The target was a bacterial protein disulfide reductase of the TlpA family, a group of thioredoxin-like enzymes.

Target sequence: MKKNLLILSILFLLNACSFENSKDTGKVGEKSAEISAKDTLGKAVKLADDNTSLKVLVFFQNGCPSCLKELPSLDEFIQNYPNKISVYAINSIDNANVVKVLAEQFDFKNVKVLKDDLKITNDRYAVFATPTTIIIKDGMIKDRILGEKPWEFFESKLISLL

The binder was an 81-residue miniprotein, starting from this sequence: DEEEEELSEEEEEAELEAFARYVLEELEEEFEQDEDGQGSPMYINYGGNQLELPSTNDLEEYRRRFRRFIRRIRRRLRRRR

Folding the sequences together gives this model.
């Protein structure tokens, strides 16, 4: 009886609180949450280990045409700004084997492709759609962009924050 | 306790309704903030279910598509029982 009641309460609270709390922490003007994601070699990646001032999180998935436009354009763009912008492409949807294949197919020069196991990063940023782009400057969320936008939209925002 | 327990039917539906409310608010804000009044194409994901939203200048179309998506998920949850 106590065991069942406790487990039920924890599961309900965690799901409801996490979702509502992630909404509050994923907003423009809030501090960026640390990510919980691994590269294709299984190594944990942390924003705290990256001293680049401007960071971009792009939540993506397999079979996303808009992601196929946005991510390569970001990879090409940041090559013009060496060591100025870090881009993290985060997949919370597909299994790790699929993410590894996607990373190989993209063959990015600079964009880091990561797997968000257990959707922890996804939930911290209250992400429900792909692509979703989070722009972080000096640890603060400066923009949250839902869905596909023309490249000029992303380019102008990134240039304004350099 | 190391075992994960499944949510009850009531908890699953409550979680779905909270998600639905949050997403509708975000989609409405997206339309209000867009200079051209366009909804951006995107994929919405919930519990292994996916909805593709096309570009549109009609917020009510996004609402209709999204509400249909939520109804579909609710029916699937009830059928598992």
């Amino acid at each position: 009886m106590k065991k069942n009641l406790l487990i039920l309460s924890i599961l309900f609270l965690l799901n409801a609180c996490s979702f509502e709390n992630s909404k509050d922490t994923g907003k423009v003007g809030e501090k960026s949450a640390e990510i919980s994601a691994k590269d294709t070699l299984g190594k944990a990646v942390k924003l705290a280990d990256d001293n680049t001032s401007l960071k971009v999180l792009v939540f993506f998935q397999n079979g996303c045409p808009s992601c196929l436009k946005e991510l390569p354009s970001l990879d090409e763009f940041i090559q013009n700004y060496p060591n100025k912008i870090s881009v993290y492409a985060i997949n919370s949807i597909d299994n790790a084997n699929v993410v590894k294949v996607l990373a190989e197919q993209f063959d990015f020069k600079n964009v880091k492709v990561l797997k968000d196991d257990l959707k922890i990063t996804n939930d911290r940023y209250a992400v429900f759609a792909t692509p979703t782009t989070i722009i972080i400057k000096d640890g603060m969320i400066k923009d949250r962009i839902l869905g596909e936008k023309p490249w000029e939209f992303f380019e102008s925002k990134l240039i304004s924050l350099l | 306790d190391e075992e994960e327990e499944e949510l009850s039917e009531e908890e699953e539906e409550a979680e779905l309704e909270a998600f639905a409310r949050y997403v509708l608010e975000e989609l409405e804000e997206e339309f209000e903030q867009d200079e051209d009044g366009q909804g951006s194409p995107m994929y919405i994901n919930y519990g292994g279910n996916q909805l593709e939203l096309p570009s549109t200048n009609d917020l009510e179309e996004y609402r209709r598509r999204f509400r249909r998506f939520i109804r579909r998920i609710r029916r699937r949850l009830r059928r598992r029982r």

The site centered on the target loop running from Ala126 to Pro131, with Gln61 to Ser66 and Ile93 on one side and Arg144 to Lys149 on the other. The binder's first helix lay against target Phe128, while its first strand and the preceding loop formed backbone hydrogen bonds with target Phe128, Thr130 and Glu148. All structures and binding effects described here were computed, not measured in a laboratory. Each mutant was built on and compared with the template, meaning the best design up to that point. Changes always refer to binder residues.

The first mutant combined Asp1 to Ile, Glu11 to Ile and Tyr22 to Phe, and predicted affinity held steady. Only position 22, in the first helix, touched the target. Losing its hydroxyl removed hydrogen bonds to target Arg144 and the Ala126 backbone, but the ring still rested against Ala126 and Phe128, suggesting that it mattered more than the hydroxyl.

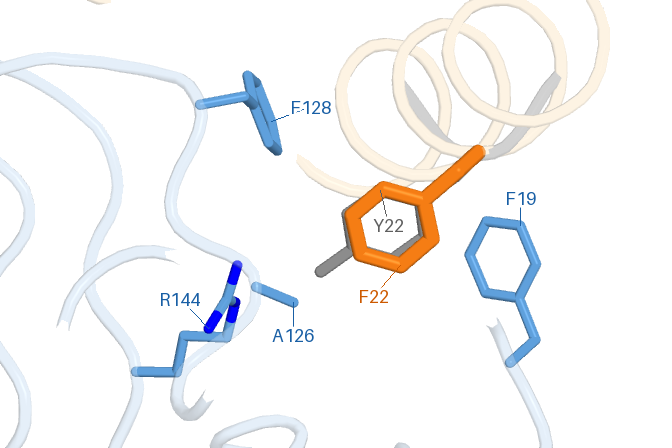
Tyr22 to Phe near target Ala126, Phe128 and Arg144, with the old binder overlaid on the new pose, the old side chain gray, the new one orange and target residues blue. Dashes in these pictures mark polar contacts in a single prediction; a bond that most other predictions lack is treated as absent in the text.

With Phe19 to Gln and Glu26 to Asp, predicted binding was much weaker. Both helix residues had leaned against target Phe128. Polar Gln19 lost that contact, while the shorter Asp26 kept it but lacked the salt bridges to target Lys27 and Arg144. The binder moved, and its Tyr22 also left Phe128. Reduced aromatic cover was a plausible cause, although either change could have contributed.

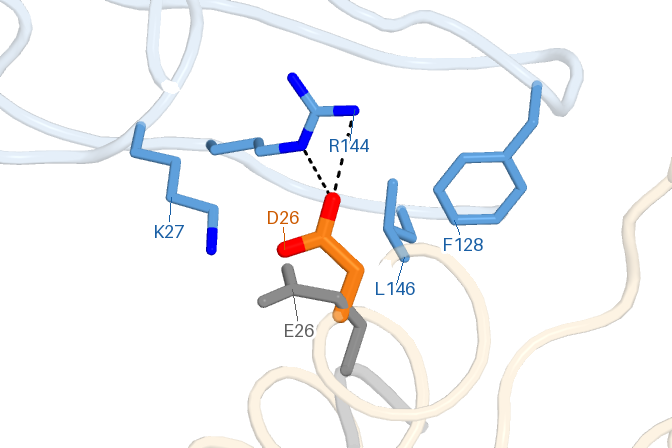
Glu26 to Asp beside target Lys27, Phe128 and Arg144.

A mutant carrying Leu7 to Glu, Tyr22 to Ile and Glu26 to Ala was predicted to bind worse. Position 7 lay outside the interface. Unlike the earlier Phe22, Ile22 did not reach target Ala126 or Phe128, so hydrophobicity alone seemed a poor substitute for a ring. Ala26 also gave up the salt bridges, and binder Ile44 lost Phe128 as the binder repositioned.

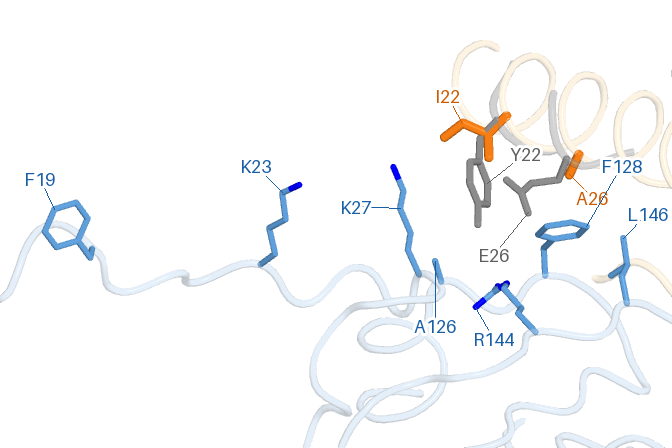
Tyr22 to Ile and Glu26 to Ala near target Ala126, Phe128 and Arg144.

Together, Tyr22 to Arg, Ile44 to Asn and Asn45 to Leu were computed to be highly unfavorable. In the template, Tyr22 and the strand residue Ile44 had bordered target Phe128, while Asn45 had hydrogen-bonded to target Gln61 and the Phe128 backbone and touched Ile93. The changes reversed this pattern of nonpolar and polar side chains. No reliable bound arrangement emerged, so their individual effects could not be traced.

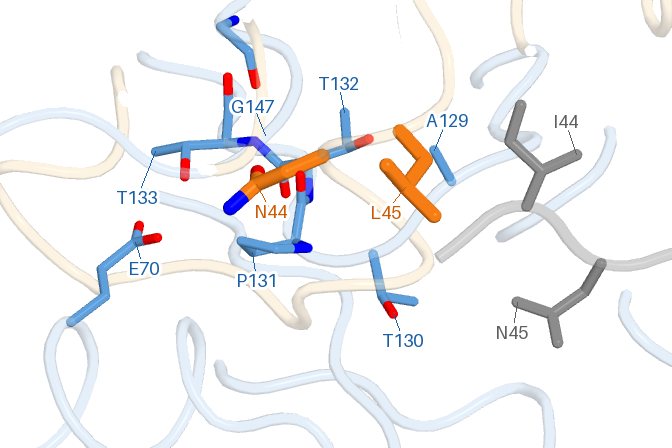
Ile44 to Asn and Asn45 to Leu, overlaid on the template's pose, near target Ala129, Thr130 and Pro131.

Glu6 to Pro, Leu7 to Met and Ala18 to Pro left predicted affinity about the same. None of these helix positions held a lasting contact with the target, before or after. Proline usually disrupts helices, yet here the binder resettled with its contacts retained, and its Ser40 gained one with target Glu148.

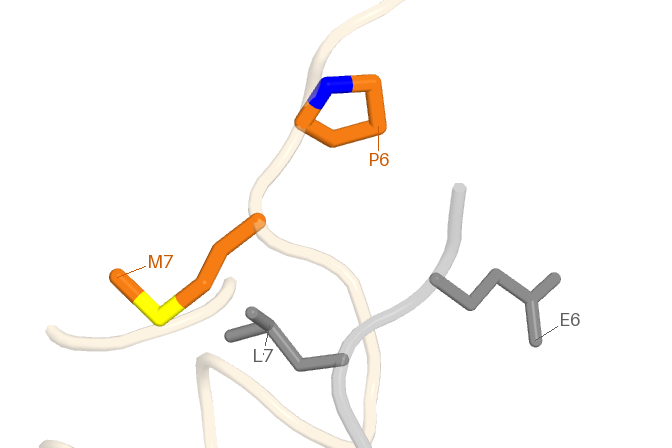
Glu6 to Pro and Leu7 to Met, with the old binder overlaid on the new pose and no target residue close enough to show.

For Glu11 to Asp, Glu15 to Asp and Asp34 to Ser, predicted binding was essentially unchanged. The helix positions made no stable contacts, but the loop residue Asp34 had formed a salt bridge with target Lys149. That bridge appeared dispensable, perhaps because binder Glu30 also paired with the lysine.

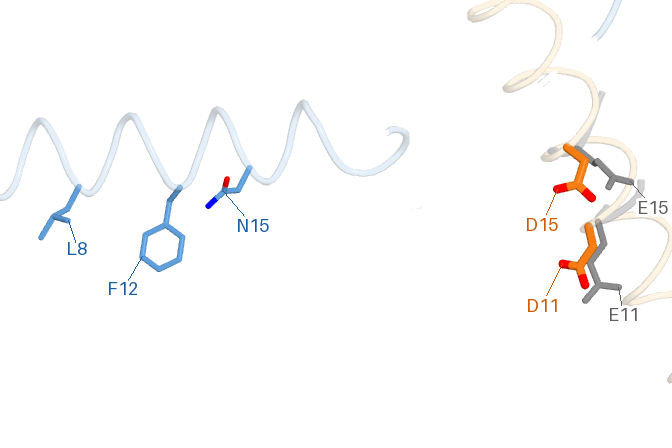
Glu11 to Asp and Glu15 to Asp near target Leu8, Phe12 and Asn15.

Predicted affinity fell with Glu11 to Ser, Phe19 to Tyr and Glu26 to Lys. Position 11 stayed clear of the target. Tyr19 only grazed target Phe128, so even another aromatic residue did not reproduce the phenylalanine's fit. Lys26 still touched Phe128 but lost the salt bridges, and binder Asp34 parted from target Lys149 in the altered pose. The effects of positions 19 and 26 could not be separated.

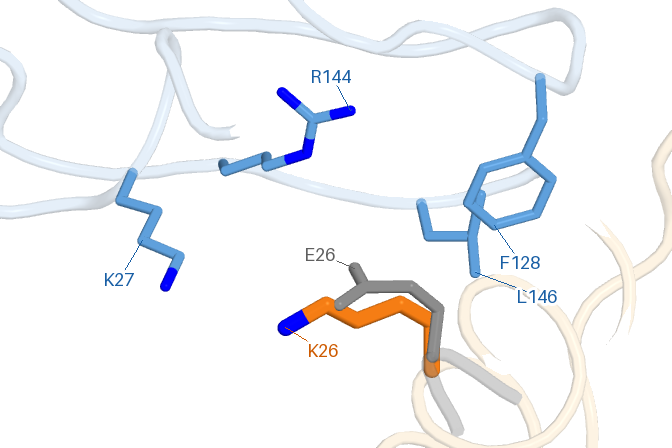
Glu26 to Lys beside target Lys27, Phe128 and Arg144.

The pairing of Glu11 to Arg and Glu25 to Met was computed to be neutral. Neither glutamate had engaged the target. Although the binder moved, Arg11 merely brushed target Asn15 and Met25 found no partner, consistent with both helix positions being peripheral.

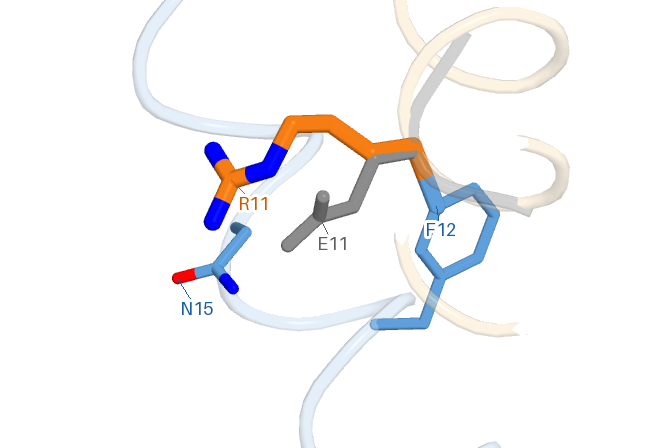
Glu11 to Arg near target Phe12 and Asn15, with the old binder overlaid on the new pose.

With Glu6 to Asn and Glu26 to Arg, the binder was predicted to bind about as well as the template. Position 6 remained out of contact. Arg26 gave up the salt bridges to target Lys27 and Arg144 but stayed against Phe128, while binder Tyr22 lost its hydrogen bond to Arg144. Tolerance of this charge reversal argued that lost salt bridges alone did not explain the earlier declines, and pointed toward the accompanying changes at positions 19 and 22.

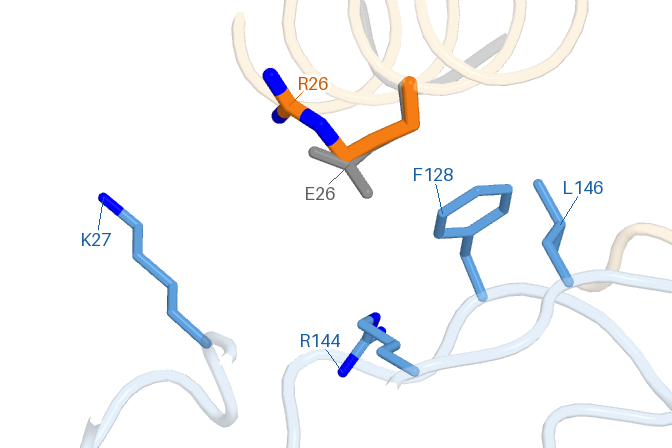
Glu26 to Arg beside target Lys27, Phe128 and Arg144.

Glu30 to Gly with Met42 to Glu made predicted binding far weaker. Gly30 lost the helix's contact with target Leu146 and its salt bridge to Lys149. On the strand, Met42 had nestled against target Ala129, Leu146 and Gly147, a surface ill suited to a charge. Glu42 instead lay by target Pro65, Ser66 and Thr130, close to the similarly charged Glu148. Binder Ser40 lost its hydrogen bonds, and the strand appeared to have slipped along the target.

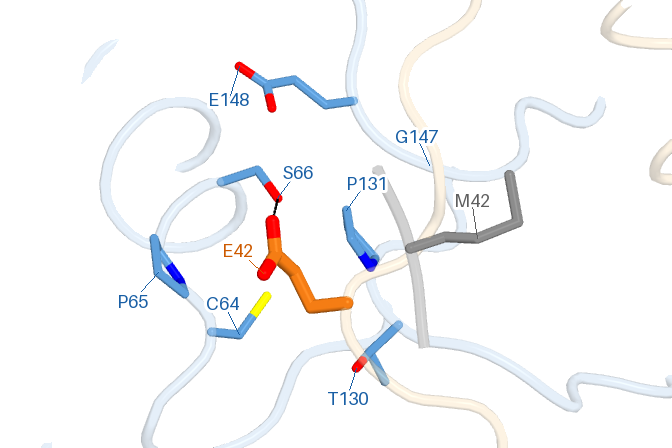
Met42 to Glu among target Pro65, Ser66, Thr130 and Glu148.

Predicted affinity fell sharply for Glu5 to Met, Arg21 to Tyr and Met42 to Thr. Of these, only position 42 touched the target. The short, branched threonine made only faint contact with target Ala129 and Thr130 and did not reach Leu146. The neighboring binder loop loosened, with Pro41 leaving target Glu148 and Ser40 releasing Lys149. Both replacements of Met42 thus suggested that a long nonpolar side chain anchored this segment.

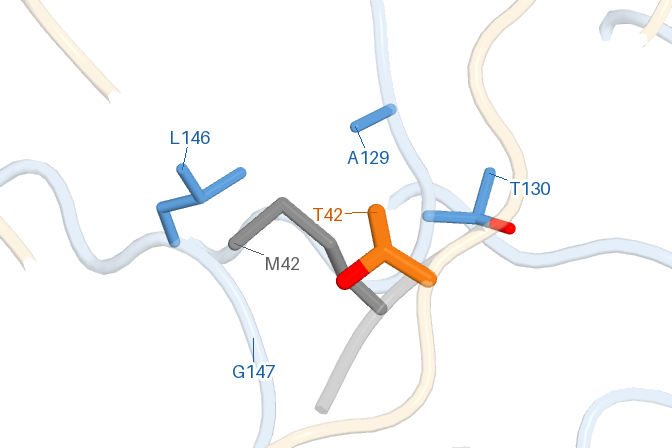
Met42 to Thr near target Ala129, Thr130, Leu146 and Gly147.

The combination of Asp1 to Ser, Pro41 to Gly and Tyr43 to Ile was predicted to bind better. Position 1 made no contact. Gly41 lost the proline's side-chain contact with target Glu148 but kept the backbone hydrogen bond. Ile43 gave up target Gly63 and Pro65 while retaining Gln61, Cys64 and the backbone bond to Thr130. Binder Ser40 gained contact with Glu148 and a hydrogen bond to the target Leu146 backbone. A more flexible loop or isoleucine's preference for strands may have helped, though neither was tested alone. This mutant became the template.

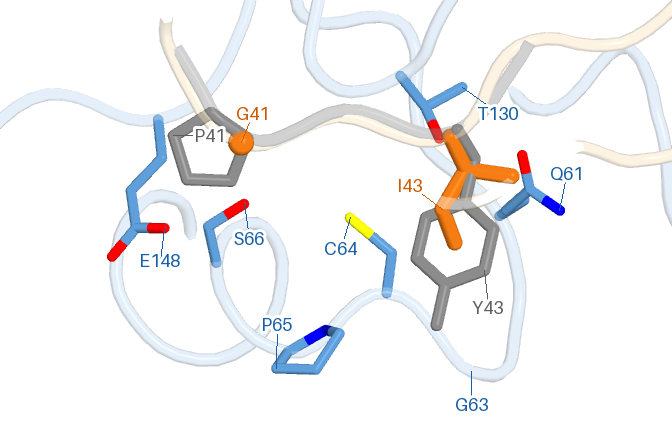
Pro41 to Gly and Tyr43 to Ile near target Gln61, Cys64, Thr130 and Glu148.

With Gly41 to Tyr and Phe66 to Val, predicted affinity rose. Tyr41 preserved the backbone bond to target Glu148 and spread its ring across Pro65, Ser66 and Glu148, although binder Ser40 lost its bond to Leu146. Position 66 of the binder's second helix lay outside the interface, making the newly covered surface the likelier explanation. Both changes were carried into the new template.

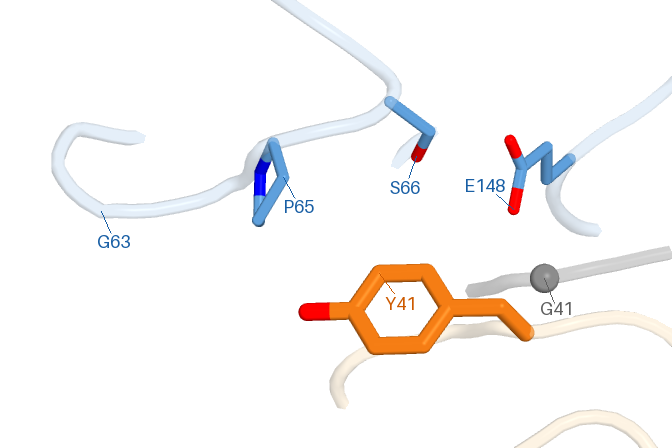
Gly41 to Tyr beside target Pro65, Ser66 and Glu148.

Ser40 to Gln plus Ile43 to Asn was computed to be strongly unfavorable. The small serine had hydrogen-bonded to target Lys149 and the Glu148 backbone, whereas the longer glutamine only touched Gly147. Polar Asn43 kept the backbone bond to target Thr130 but lost Gln61 and Cys64, and binder Tyr41 lost its side-chain contacts with Ser66 and Glu148. Pairing through the backbone seemed insufficient without well-fitted side chains.

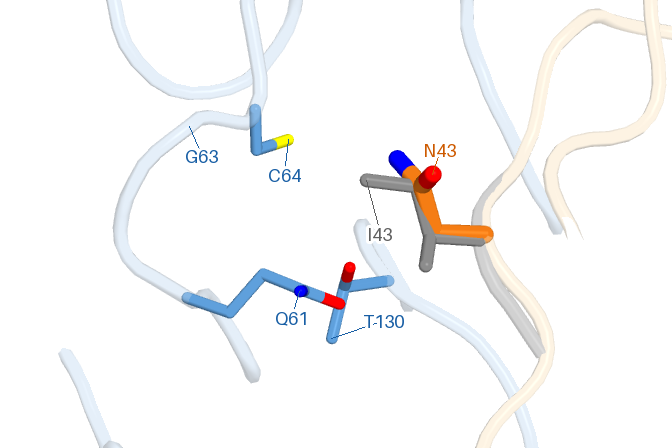
Ile43 to Asn near target Gln61, Cys64 and Thr130.

Predicted binding was weaker after Leu7 to Phe and Glu26 to Asp. Position 7 again made no contact. In this template Glu26 touched only target Phe128, and Asp26 added Leu146 and a salt bridge to Arg144. Those gains did not explain the outcome. The cost may have come elsewhere, since binder Tyr22 lost its hydrogen bond to target Ala126 and Tyr41 lost side-chain contact with Ser66 and Glu148.

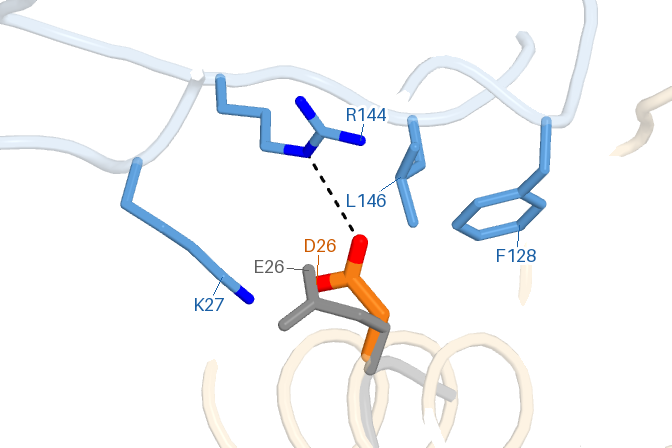
Glu26 to Asp beside target Phe128, Arg144 and Leu146.

A mutant with Tyr41 to Gly, Arg63 to Glu and Ile70 to Val was predicted to bind worse. Gly41 retained the backbone bond to target Glu148 but no longer covered Pro65, Ser66 and Glu148. The other changes, in the second helix, lay away from the target. Although they could have affected the fold, this reversal supported the value of the tyrosine ring.

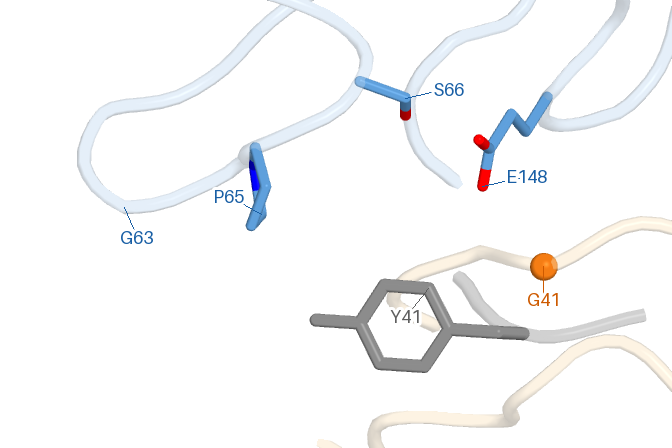
Tyr41 to Gly beside target Pro65, Ser66 and Glu148.

Glu10 to His and Glu11 to Phe had no appreciable effect on predicted affinity. Neither helix position had touched the target in the template. His10 still did not, while Phe11 met target Phe12, outside the main site, with no evident benefit.

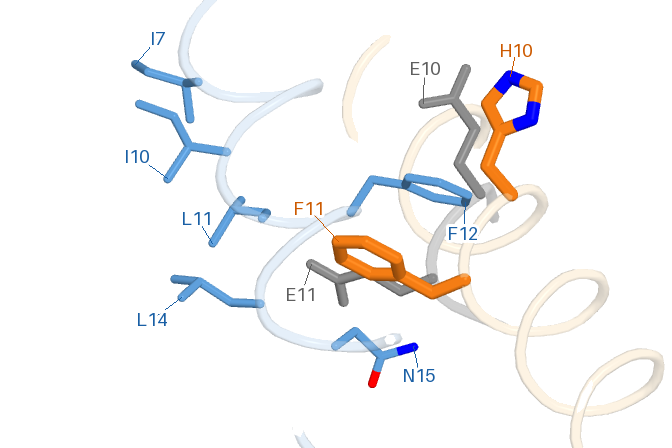
Glu10 to His and Glu11 to Phe near target Leu11, Phe12 and Asn15.

With Ala18 to Val and Ile43 to His, predicted affinity fell. Val18 made new contacts with the target's Phe19 and Glu20. His43 kept target Gln61 and the backbone bond to Thr130 but, like Asn43, lost Cys64. Binder Tyr22 also lost its hydrogen bond to target Ala126, and Tyr41 left Ser66. The more polar histidine probably suited the surface by Cys64 less well, though Val18 may have contributed.

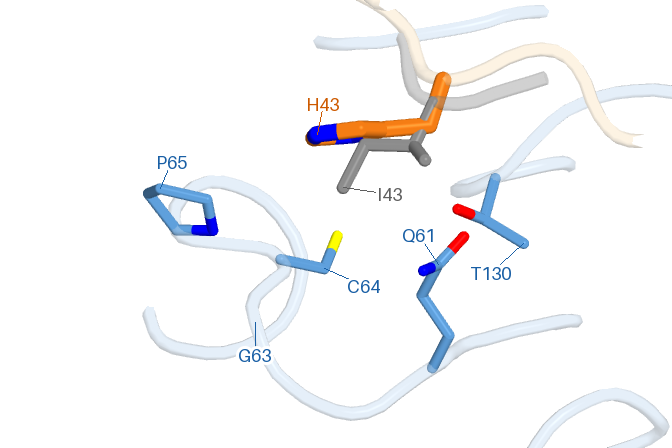
Ile43 to His near target Gln61, Cys64 and Thr130.

The best design overall was the template that emerged from Gly41 to Tyr and Phe66 to Val. It differed from the start by Asp1 to Ser, Pro41 to Tyr, Tyr43 to Ile and Phe66 to Val, and was predicted to bind better, with a confidently modelled interface.

Final sequence: SEEEEELSEEEEEAELEAFARYVLEELEEEFEQDEDGQGSYMIINYGGNQLELPSTNDLEEYRRRVRRFIRRIRRRLRRRR

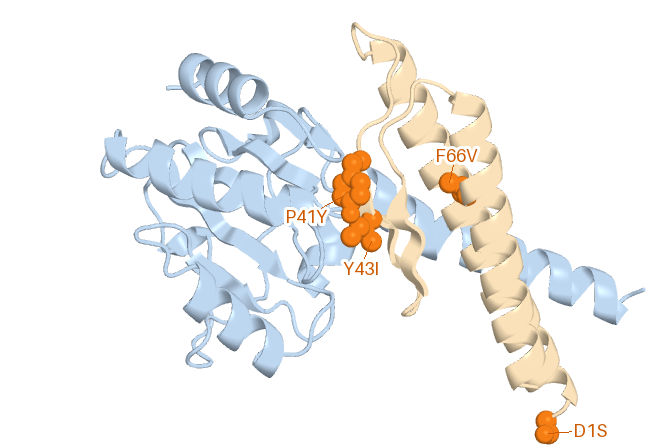
The whole final complex, with the target pale blue, the binder pale orange and side chains that differ from the start shown as orange spheres.

The predictions favored a binder that surrounded target Phe128 with nonpolar side chains: Phe19, a Tyr or Phe ring at 22, Val23 and Ile44. They also favored a backbone-paired loop and strand, with a small hydrogen-bonding Ser40 by target Glu148 and Lys149, an aromatic Tyr41 over Pro65 and Ser66, a long nonpolar Met42 against Ala129 and Leu146, a branched Ile43 by Cys64, and a polar Asn45 facing Gln61. Since changes came in groups, these preferences remained inferences.

Predicted binding suffered in mutants that replaced Phe19, removed the ring at 22, enlarged Ser40, stripped Tyr41, shortened or charged Met42, put Asn or His at 43, or reversed the polarity of positions 44 and 45. Position 26 accepted Glu or Arg, but both mutants with Asp there fared worse. The predictions gave little reason to pursue peripheral salt bridges or contacts near the binder's N-terminus, and favored a close fit around target Phe128 and along the paired strand.